Designing an antibody Fv against a DUF4440 domain-containing protein

The binder covered a largely acidic surface of its target, a DUF4440 domain-containing protein. A loop and nearby helices presented negatively charged side chains, with several arginines close by and small nonpolar patches on the strands and helices. The heavy chain lay mainly over the loop and strands, and the light chain over the helices.

Target sequence: MVALRAASAAPVQDLDHLRLLEERLHQPAIRANAEAVAALLAEDFVEIGSSGRVYQRDEIIAAMADEATMRPRAPVEAWDYQLRALAPGEAQLLYRTGERIDGALSKIRLRSSLWGWIDGRWQMRFHQGTPEACHGER

Starting antibody Fv: VH: QVQLQQSGPELVKPGASVKISCKASGYTFTRSIISWVKQRPGEGPEWIGRINLRTGWTSSTGKFKDKATLTADKSSNTAYIHLSSLTSEDSAVYFCARRNKDRGFAYWGQGTTLTVSS VL: DIQMTQSPASLSASVGEAVTITCRLSENVSSFLAWYQQKQGKSPQLLVYRGSNLLEGVPSRFSGSGSGTQFSLKINSLQPEDFGTYYCQHFLGAHYTFGGGTKLEIK

Predicted starting complex, target first:
Amino acid sequence: MVALRAASAAPVQDLDHLRLLEERLHQPAIRANAEAVAALLAEDFVEIGSSGRVYQRDEIIAAMADEATMRPRAPVEAWDYQLRALAPGEAQLLYRTGERIDGALSKIRLRSSLWGWIDGRWQMRFHQGTPEACHGER
Amino acid sequence: QVQLQQSGPELVKPGASVKISCKASGYTFTRSIISWVKQRPGEGPEWIGRINLRTGWTSSTGKFKDKATLTADKSSNTAYIHLSSLTSEDSAVYFCARRNKDRGFAYWGQGTTLTVSS
Amino acid sequence: DIQMTQSPASLSASVGEAVTITCRLSENVSSFLAWYQQKQGKSPQLLVYRGSNLLEGVPSRFSGSGSGTQFSLKINSLQPEDFGTYYCQHFLGAHYTFGGGTKLEIK
């Protein structure tokens, strides 16, 4: 008798779980830890930055680690999470981030992340942050 | 089992171009990144660049920007390196390699020997 | 690009001896460094990943250590099959770099 090993089935996409993973990448302590960041990113991870530059995985890991040598940023807040279940083992998170400075939110970004179920865990495959269209500008 | 099979040896004249292939099997090729590595006789390996096979995006060192072009054919699970304007400095073994996440290059092609001779 | 200095460039040792090869880097790579063995005419073969982890099937006489900017590969009780060339390599940032290599010859 030959038993075929069943492929690890992807869990149902869960907004709260994926949000927690996403928000680990917002924490300064996690971002400064190259190994922790690497664990959350798929090997084919790609990011499109606000400047229009494309970054591959190891560039992002290095850039996040370098932030520890830079001036502190204001704390980042994230809200309005929406989950789009794209396919088994594939999910998109849409959300907003902003920085609270003296009680006011600024630098609001619309965020899109793609998560894949890879090797028995969720890993981020894509991220893009886009400045919010606001204040009547075109 | 992951395997990378490269095209056979090439003997070419200076000024010519060559295209070396690397066919992957044993995993989903379109979600993988393939690197190319050059090794001249008696020297250490030199990383040329990488290609993301799903998106087609590449990254390479400045040294190889005008020498090497990385492409992929998703339908055949094959990566290619195109080397142009060949000189004797390009004579080397060329490897394709796949990284096992953060474990370094766990999977290597057998190498393709390129000889540029007048 | 991160500069890598591997030493020694060559090494002769007898079966049963212990040898140590070092790799120094110009920038911190955390634990993102691997060690390879290459036999003449063959592809490099991964031995150690993430600085200190042995790949399955690699003999326990091999050990890797270090982090950041300095790493070492040690071979305890050298065996005849251990001759060849050893390379370190990092996996952090936009471009990757190999060390210059250490040729290990068995007396």

All structures and binding effects described here were computed, not measured. Residues were numbered sequentially along each chain. Each candidate was made from, and compared with, the current lead, meaning the best design up to that point.

1. Heavy-chain I33V was predicted to be beneficial and became the current lead. In CDR-H1, isoleucine had rested against target D44, whereas valine made a backbone hydrogen bond to target E43. Heavy-chain R54 gained contacts with target D44, and heavy-chain R31 met target R125. The shorter side chain may have let the neighbouring binder loops settle closer.

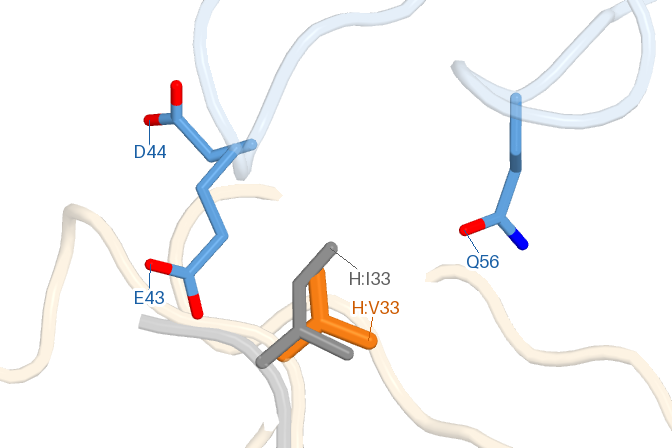
Heavy-chain I33V, with the old side chain gray, the new one orange and target E43, D44 and Q56 blue. These views use one predicted model apiece and draw its polar contacts as dashes; the text follows the consensus of the predictions, so the two can differ.

2. Heavy-chain K101Q, in CDR-H3, was also predicted to be beneficial and was kept. Lysine had hydrogen-bonded to target Q123 but placed a positive charge near target R121. Glutamine hydrogen-bonded to target D119, plausibly relieving the repulsion while keeping a polar contact.

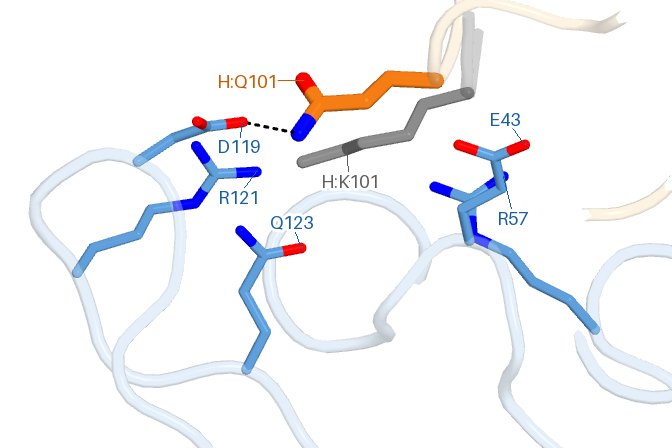
Heavy-chain K101Q, shown with target D119, R121 and Q123.

3. For heavy-chain R99P, the prediction was strongly deleterious. This CDR-H3 arginine had formed a salt bridge with target D58, despite lying near target R57. The candidate could not be placed reliably on the target. Proline removed the charge and would also restrict the backbone, so either could have been responsible.

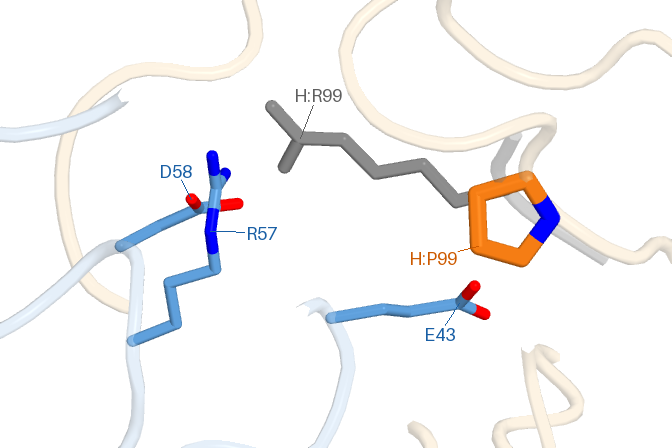
Heavy-chain R99P laid onto the earlier design's pose, with target E43, R57 and D58.

4. Heavy-chain R99Y was likewise predicted to be strongly deleterious, with no dependable binding geometry. Tyrosine lacked proline's backbone constraint but was equally unable to form a salt bridge with target D58. Together, the two swaps suggested that the charge pairing mattered.

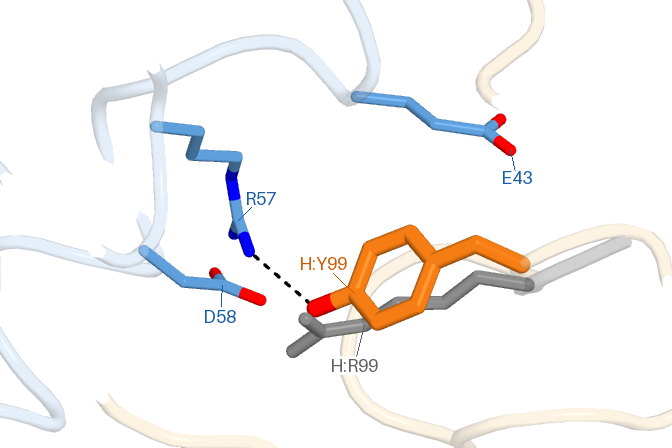
Heavy-chain R99Y beside target E43, R57 and D58.

5. The pair heavy-chain R50V/light-chain G93D was predicted to be highly deleterious. Heavy-chain R50, in CDR-H2, had only grazed target Q56, while light-chain G93, in CDR-L3, had shared a backbone-to-backbone hydrogen bond with target D58. No reliable complex emerged. Aspartate might have been repelled by target D58 and E59, but neither swap was tested alone.

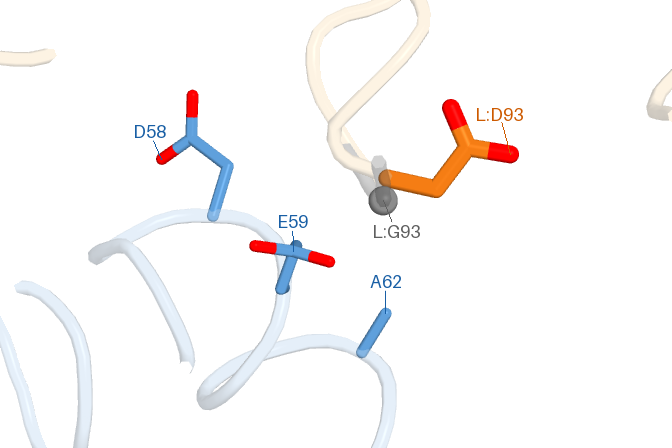
Light-chain G93D laid onto the earlier design's pose, with target D58, E59 and A62.

6. Heavy-chain T58Q/S59Q had a strongly deleterious predicted effect. Both CDR-H2 residues had made only glancing contact with target Q56, and the candidate's placement was uncertain. Two longer side chains may have crowded the interface, although the old contacts did not explain so large a loss.

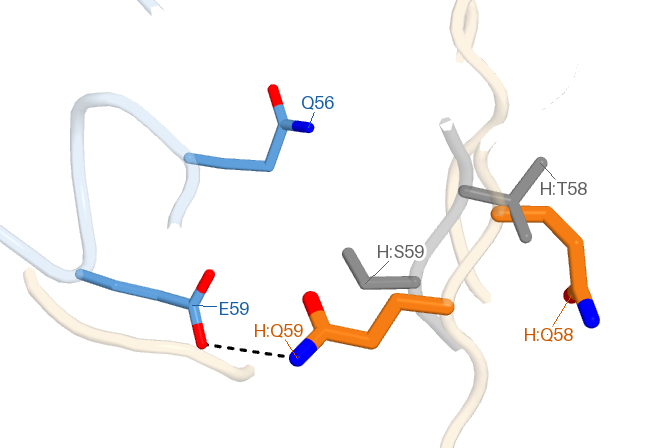
Heavy-chain T58Q/S59Q, shown with target Q56 and E59.

7. Light-chain L92Y was predicted to be beneficial and joined the current lead. In CDR-L3, leucine had lain against target I61 and A62, whereas tyrosine kept only the contact with target A62. Its flat ring may have suited that helical surface, but the contacts alone did not account for the gain.

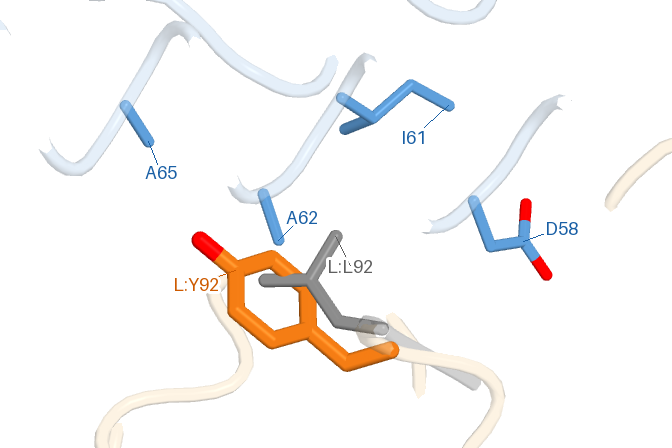
Light-chain L92Y beside target D58, I61, A62 and A65.

8. A strongly deleterious effect was predicted for heavy-chain R98Q. This CDR-H3 arginine had formed a salt bridge with target E43, and glutamine found no lasting partner. Heavy-chain R31 also lost its contacts with target E90 and R125. Small gains elsewhere did not compensate, suggesting that a polar side chain could not stand in for a positive charge here.

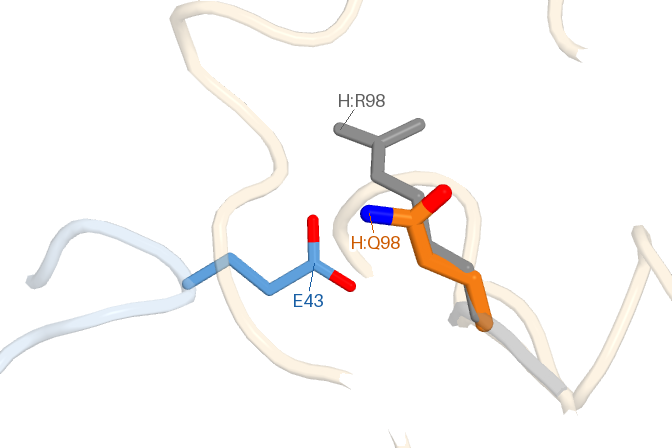
Heavy-chain R98Q, shown with target E43.

9. Heavy-chain R31G, in CDR-H1, was predicted to be deleterious. Arginine had formed a salt bridge with target E90 and leaned against target R125 despite their like charges. Glycine only skimmed the surface, and heavy-chain V33 and R54 lost hydrogen bonds to target E43 and D44, respectively. The arginine may therefore have helped position its neighbours as well.

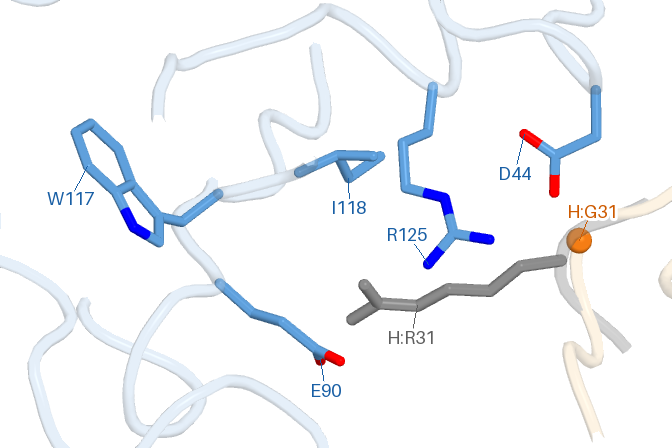
Heavy-chain R31G, shown with target D44, E90 and R125.

10. With heavy-chain N52A, the prediction was strongly deleterious. This CDR-H2 asparagine had nestled against target D44 and hydrogen-bonded to its backbone. The alanine candidate had no trustworthy placement, perhaps because a methyl group could not replace the amide that had held the target loop.

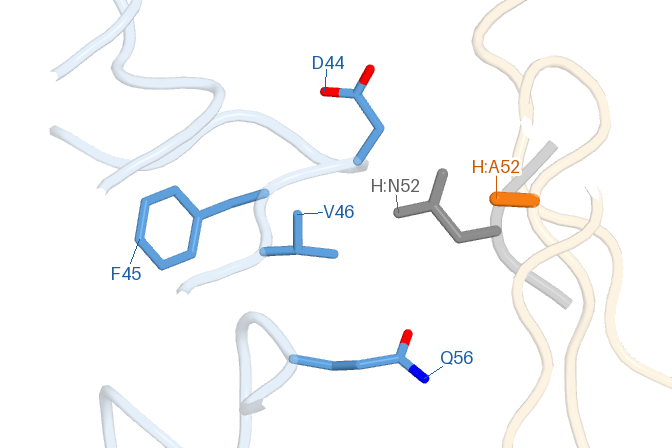
Heavy-chain N52A laid onto the earlier design's pose, with target D44, F45 and V46.

11. Heavy-chain Q101T was predicted to be neutral and was not kept. In the current lead, glutamine now hydrogen-bonded to target Q123, while threonine merely brushed target E43. That bond appeared dispensable, consistent with the earlier gain having come from removing lysine's charge.

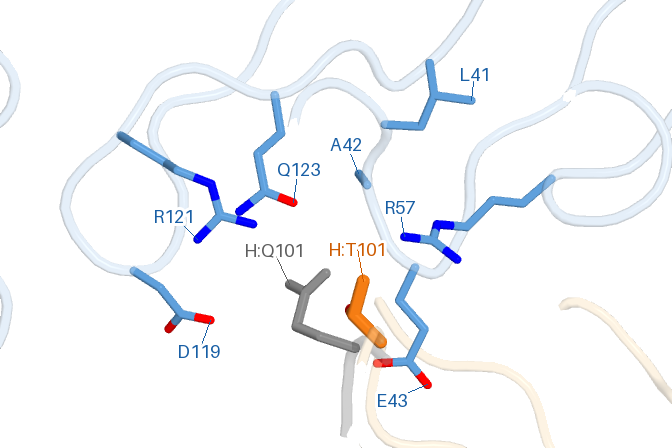
Heavy-chain Q101T, shown with target E43, D119, R121 and Q123.

12. Heavy-chain R54G/Q101L also came out neutral in the prediction, leaving the current lead unchanged. In CDR-H2, glycine gave up arginine's salt bridge with target D44 and its hydrogen bonds to the backbones of target D44 and R125, but also removed a like charge near the latter. Leucine traded the bond to target Q123 for packing against target A42 and E43. Losses and gains may have cancelled, though the pair could not show this.

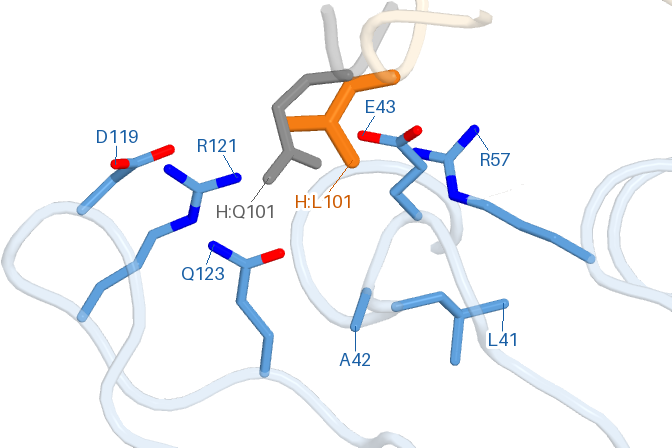
Heavy-chain Q101L, shown with target A42, E43 and Q123.

13. Heavy-chain N52K was predicted to be strongly deleterious and yielded no convincing complex. A positive charge beside target D44 did not make up for asparagine's packing and hydrogen bond. Since alanine had also fared poorly, this site seemed to need a compact side chain with suitable hydrogen-bonding geometry.

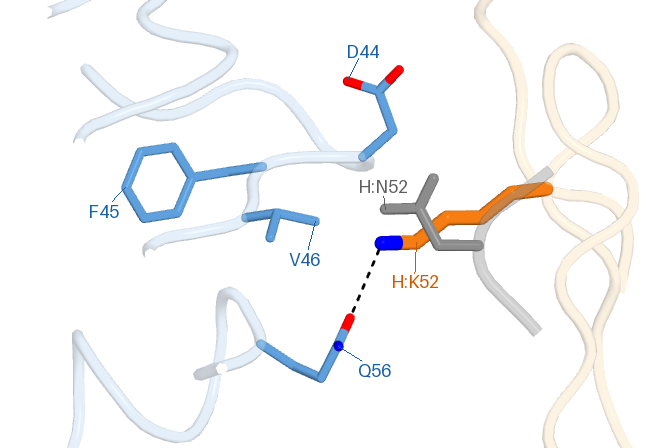
Heavy-chain N52K beside target D44, F45 and V46.

14. The predicted effect of heavy-chain V33R/R54Q was deleterious. The new arginine formed salt bridges with target E43 and D58 but approached target R57. Glutamine still touched target D44 and hydrogen-bonded to target R125, without the former salt bridge. Meanwhile, heavy-chain R98 lost its pairing with target E43, and heavy-chain R99 gained one. The added arginine may have competed for partners already well served, but neither swap could be blamed alone.

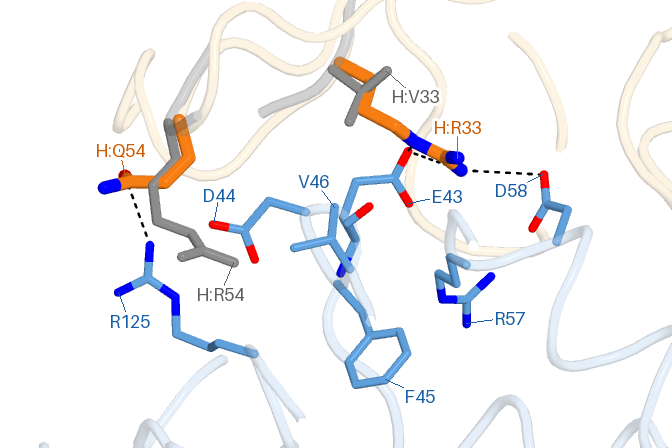
Heavy-chain V33R/R54Q, shown with target E43, D44, R57, D58 and R125.

15. Heavy-chain L53A/W57L, in CDR-H2, was predicted to be beneficial, and both swaps were carried forward. Heavy-chain position 53 had no persistent target contact before or after. Tryptophan had covered target V46, I48 and V54, whereas leucine touched only the first. Heavy-chain T55 lost its contact with target V46, but heavy-chain T58 gained a backbone hydrogen bond to target Q56. The smaller pair may have let the loop reseat, with each swap's share unknown.

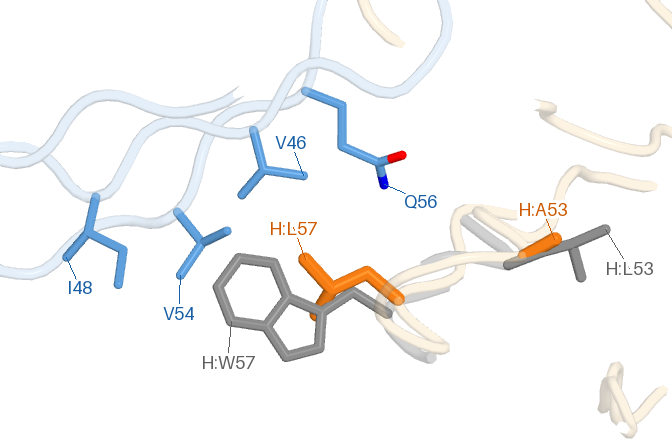
Heavy-chain L53A/W57L, shown with target V46, I48, V54 and Q56.

16. Heavy-chain N100R was predicted to be neutral and was not adopted. Neither side chain at this CDR-H3 position engaged the target consistently, so the extra charge apparently found no use, even near an acidic surface.

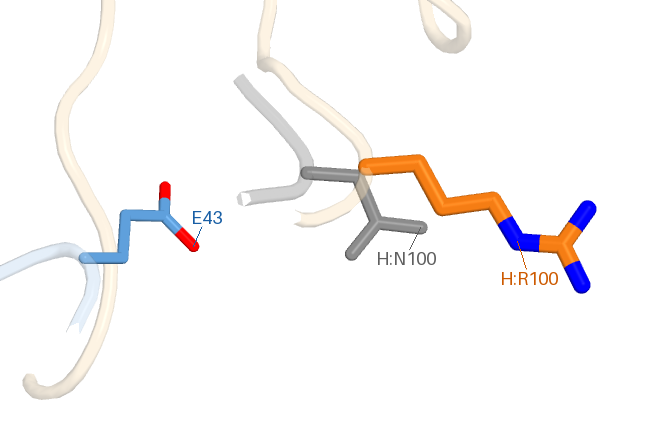
Heavy-chain N100R, shown with target E43.

The best design overall was candidate 15, which carried heavy-chain I33V/L53A/W57L/K101Q and light-chain L92Y. Together these swaps were predicted to be strongly beneficial relative to the start, and the interface was modelled with confidence.

Final antibody Fv: VH: QVQLQQSGPELVKPGASVKISCKASGYTFTRSVISWVKQRPGEGPEWIGRINARTGLTSSTGKFKDKATLTADKSSNTAYIHLSSLTSEDSAVYFCARRNQDRGFAYWGQGTTLTVSS VL: DIQMTQSPASLSASVGEAVTITCRLSENVSSFLAWYQQKQGKSPQLLVYRGSNLLEGVPSRFSGSGSGTQFSLKINSLQPEDFGTYYCQHFYGAHYTFGGGTKLEIK

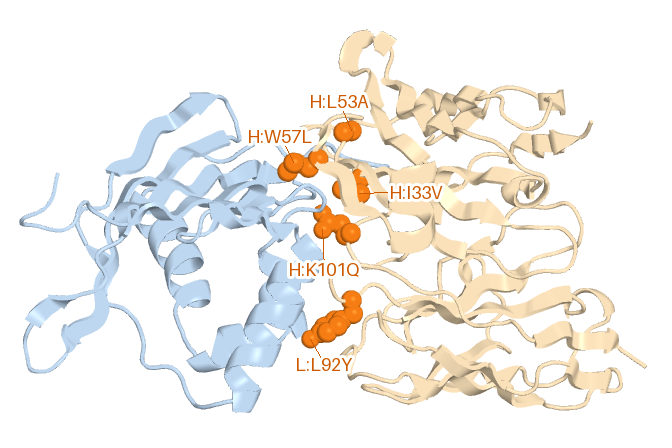
The whole final complex, with the target pale blue, the binder pale orange and side chains that differ from the start as orange spheres.

The predictions favored a binder that met the target's acidic residues with precisely placed partners. Heavy-chain R98, R99 and R31 paired with target E43, D58 and E90, respectively, and the compact amide of heavy-chain N52 held the backbone of target D44. Heavy-chain R54 also paired with target D44, but was replaceable in one double swap. Across the helices, light-chain F32 covered target A34, E35 and A38, light-chain G93 and Y96 hydrogen-bonded to target D58, and heavy-chain D102 paired with target R57, although none was tested individually.

Around this core, the predictions favored a small nonpolar residue at heavy-chain 33, an uncharged one at heavy-chain 101, smaller nonpolar residues at heavy-chain 53 and 57 together, and tyrosine at light-chain 92. They argued against replacing heavy-chain R31, N52, R98 or R99, against glutamines at both heavy-chain 58 and 59, and against the pair heavy-chain R50V/light-chain G93D. Although the surface was acidic, no candidate that introduced a lysine or arginine improved predicted binding.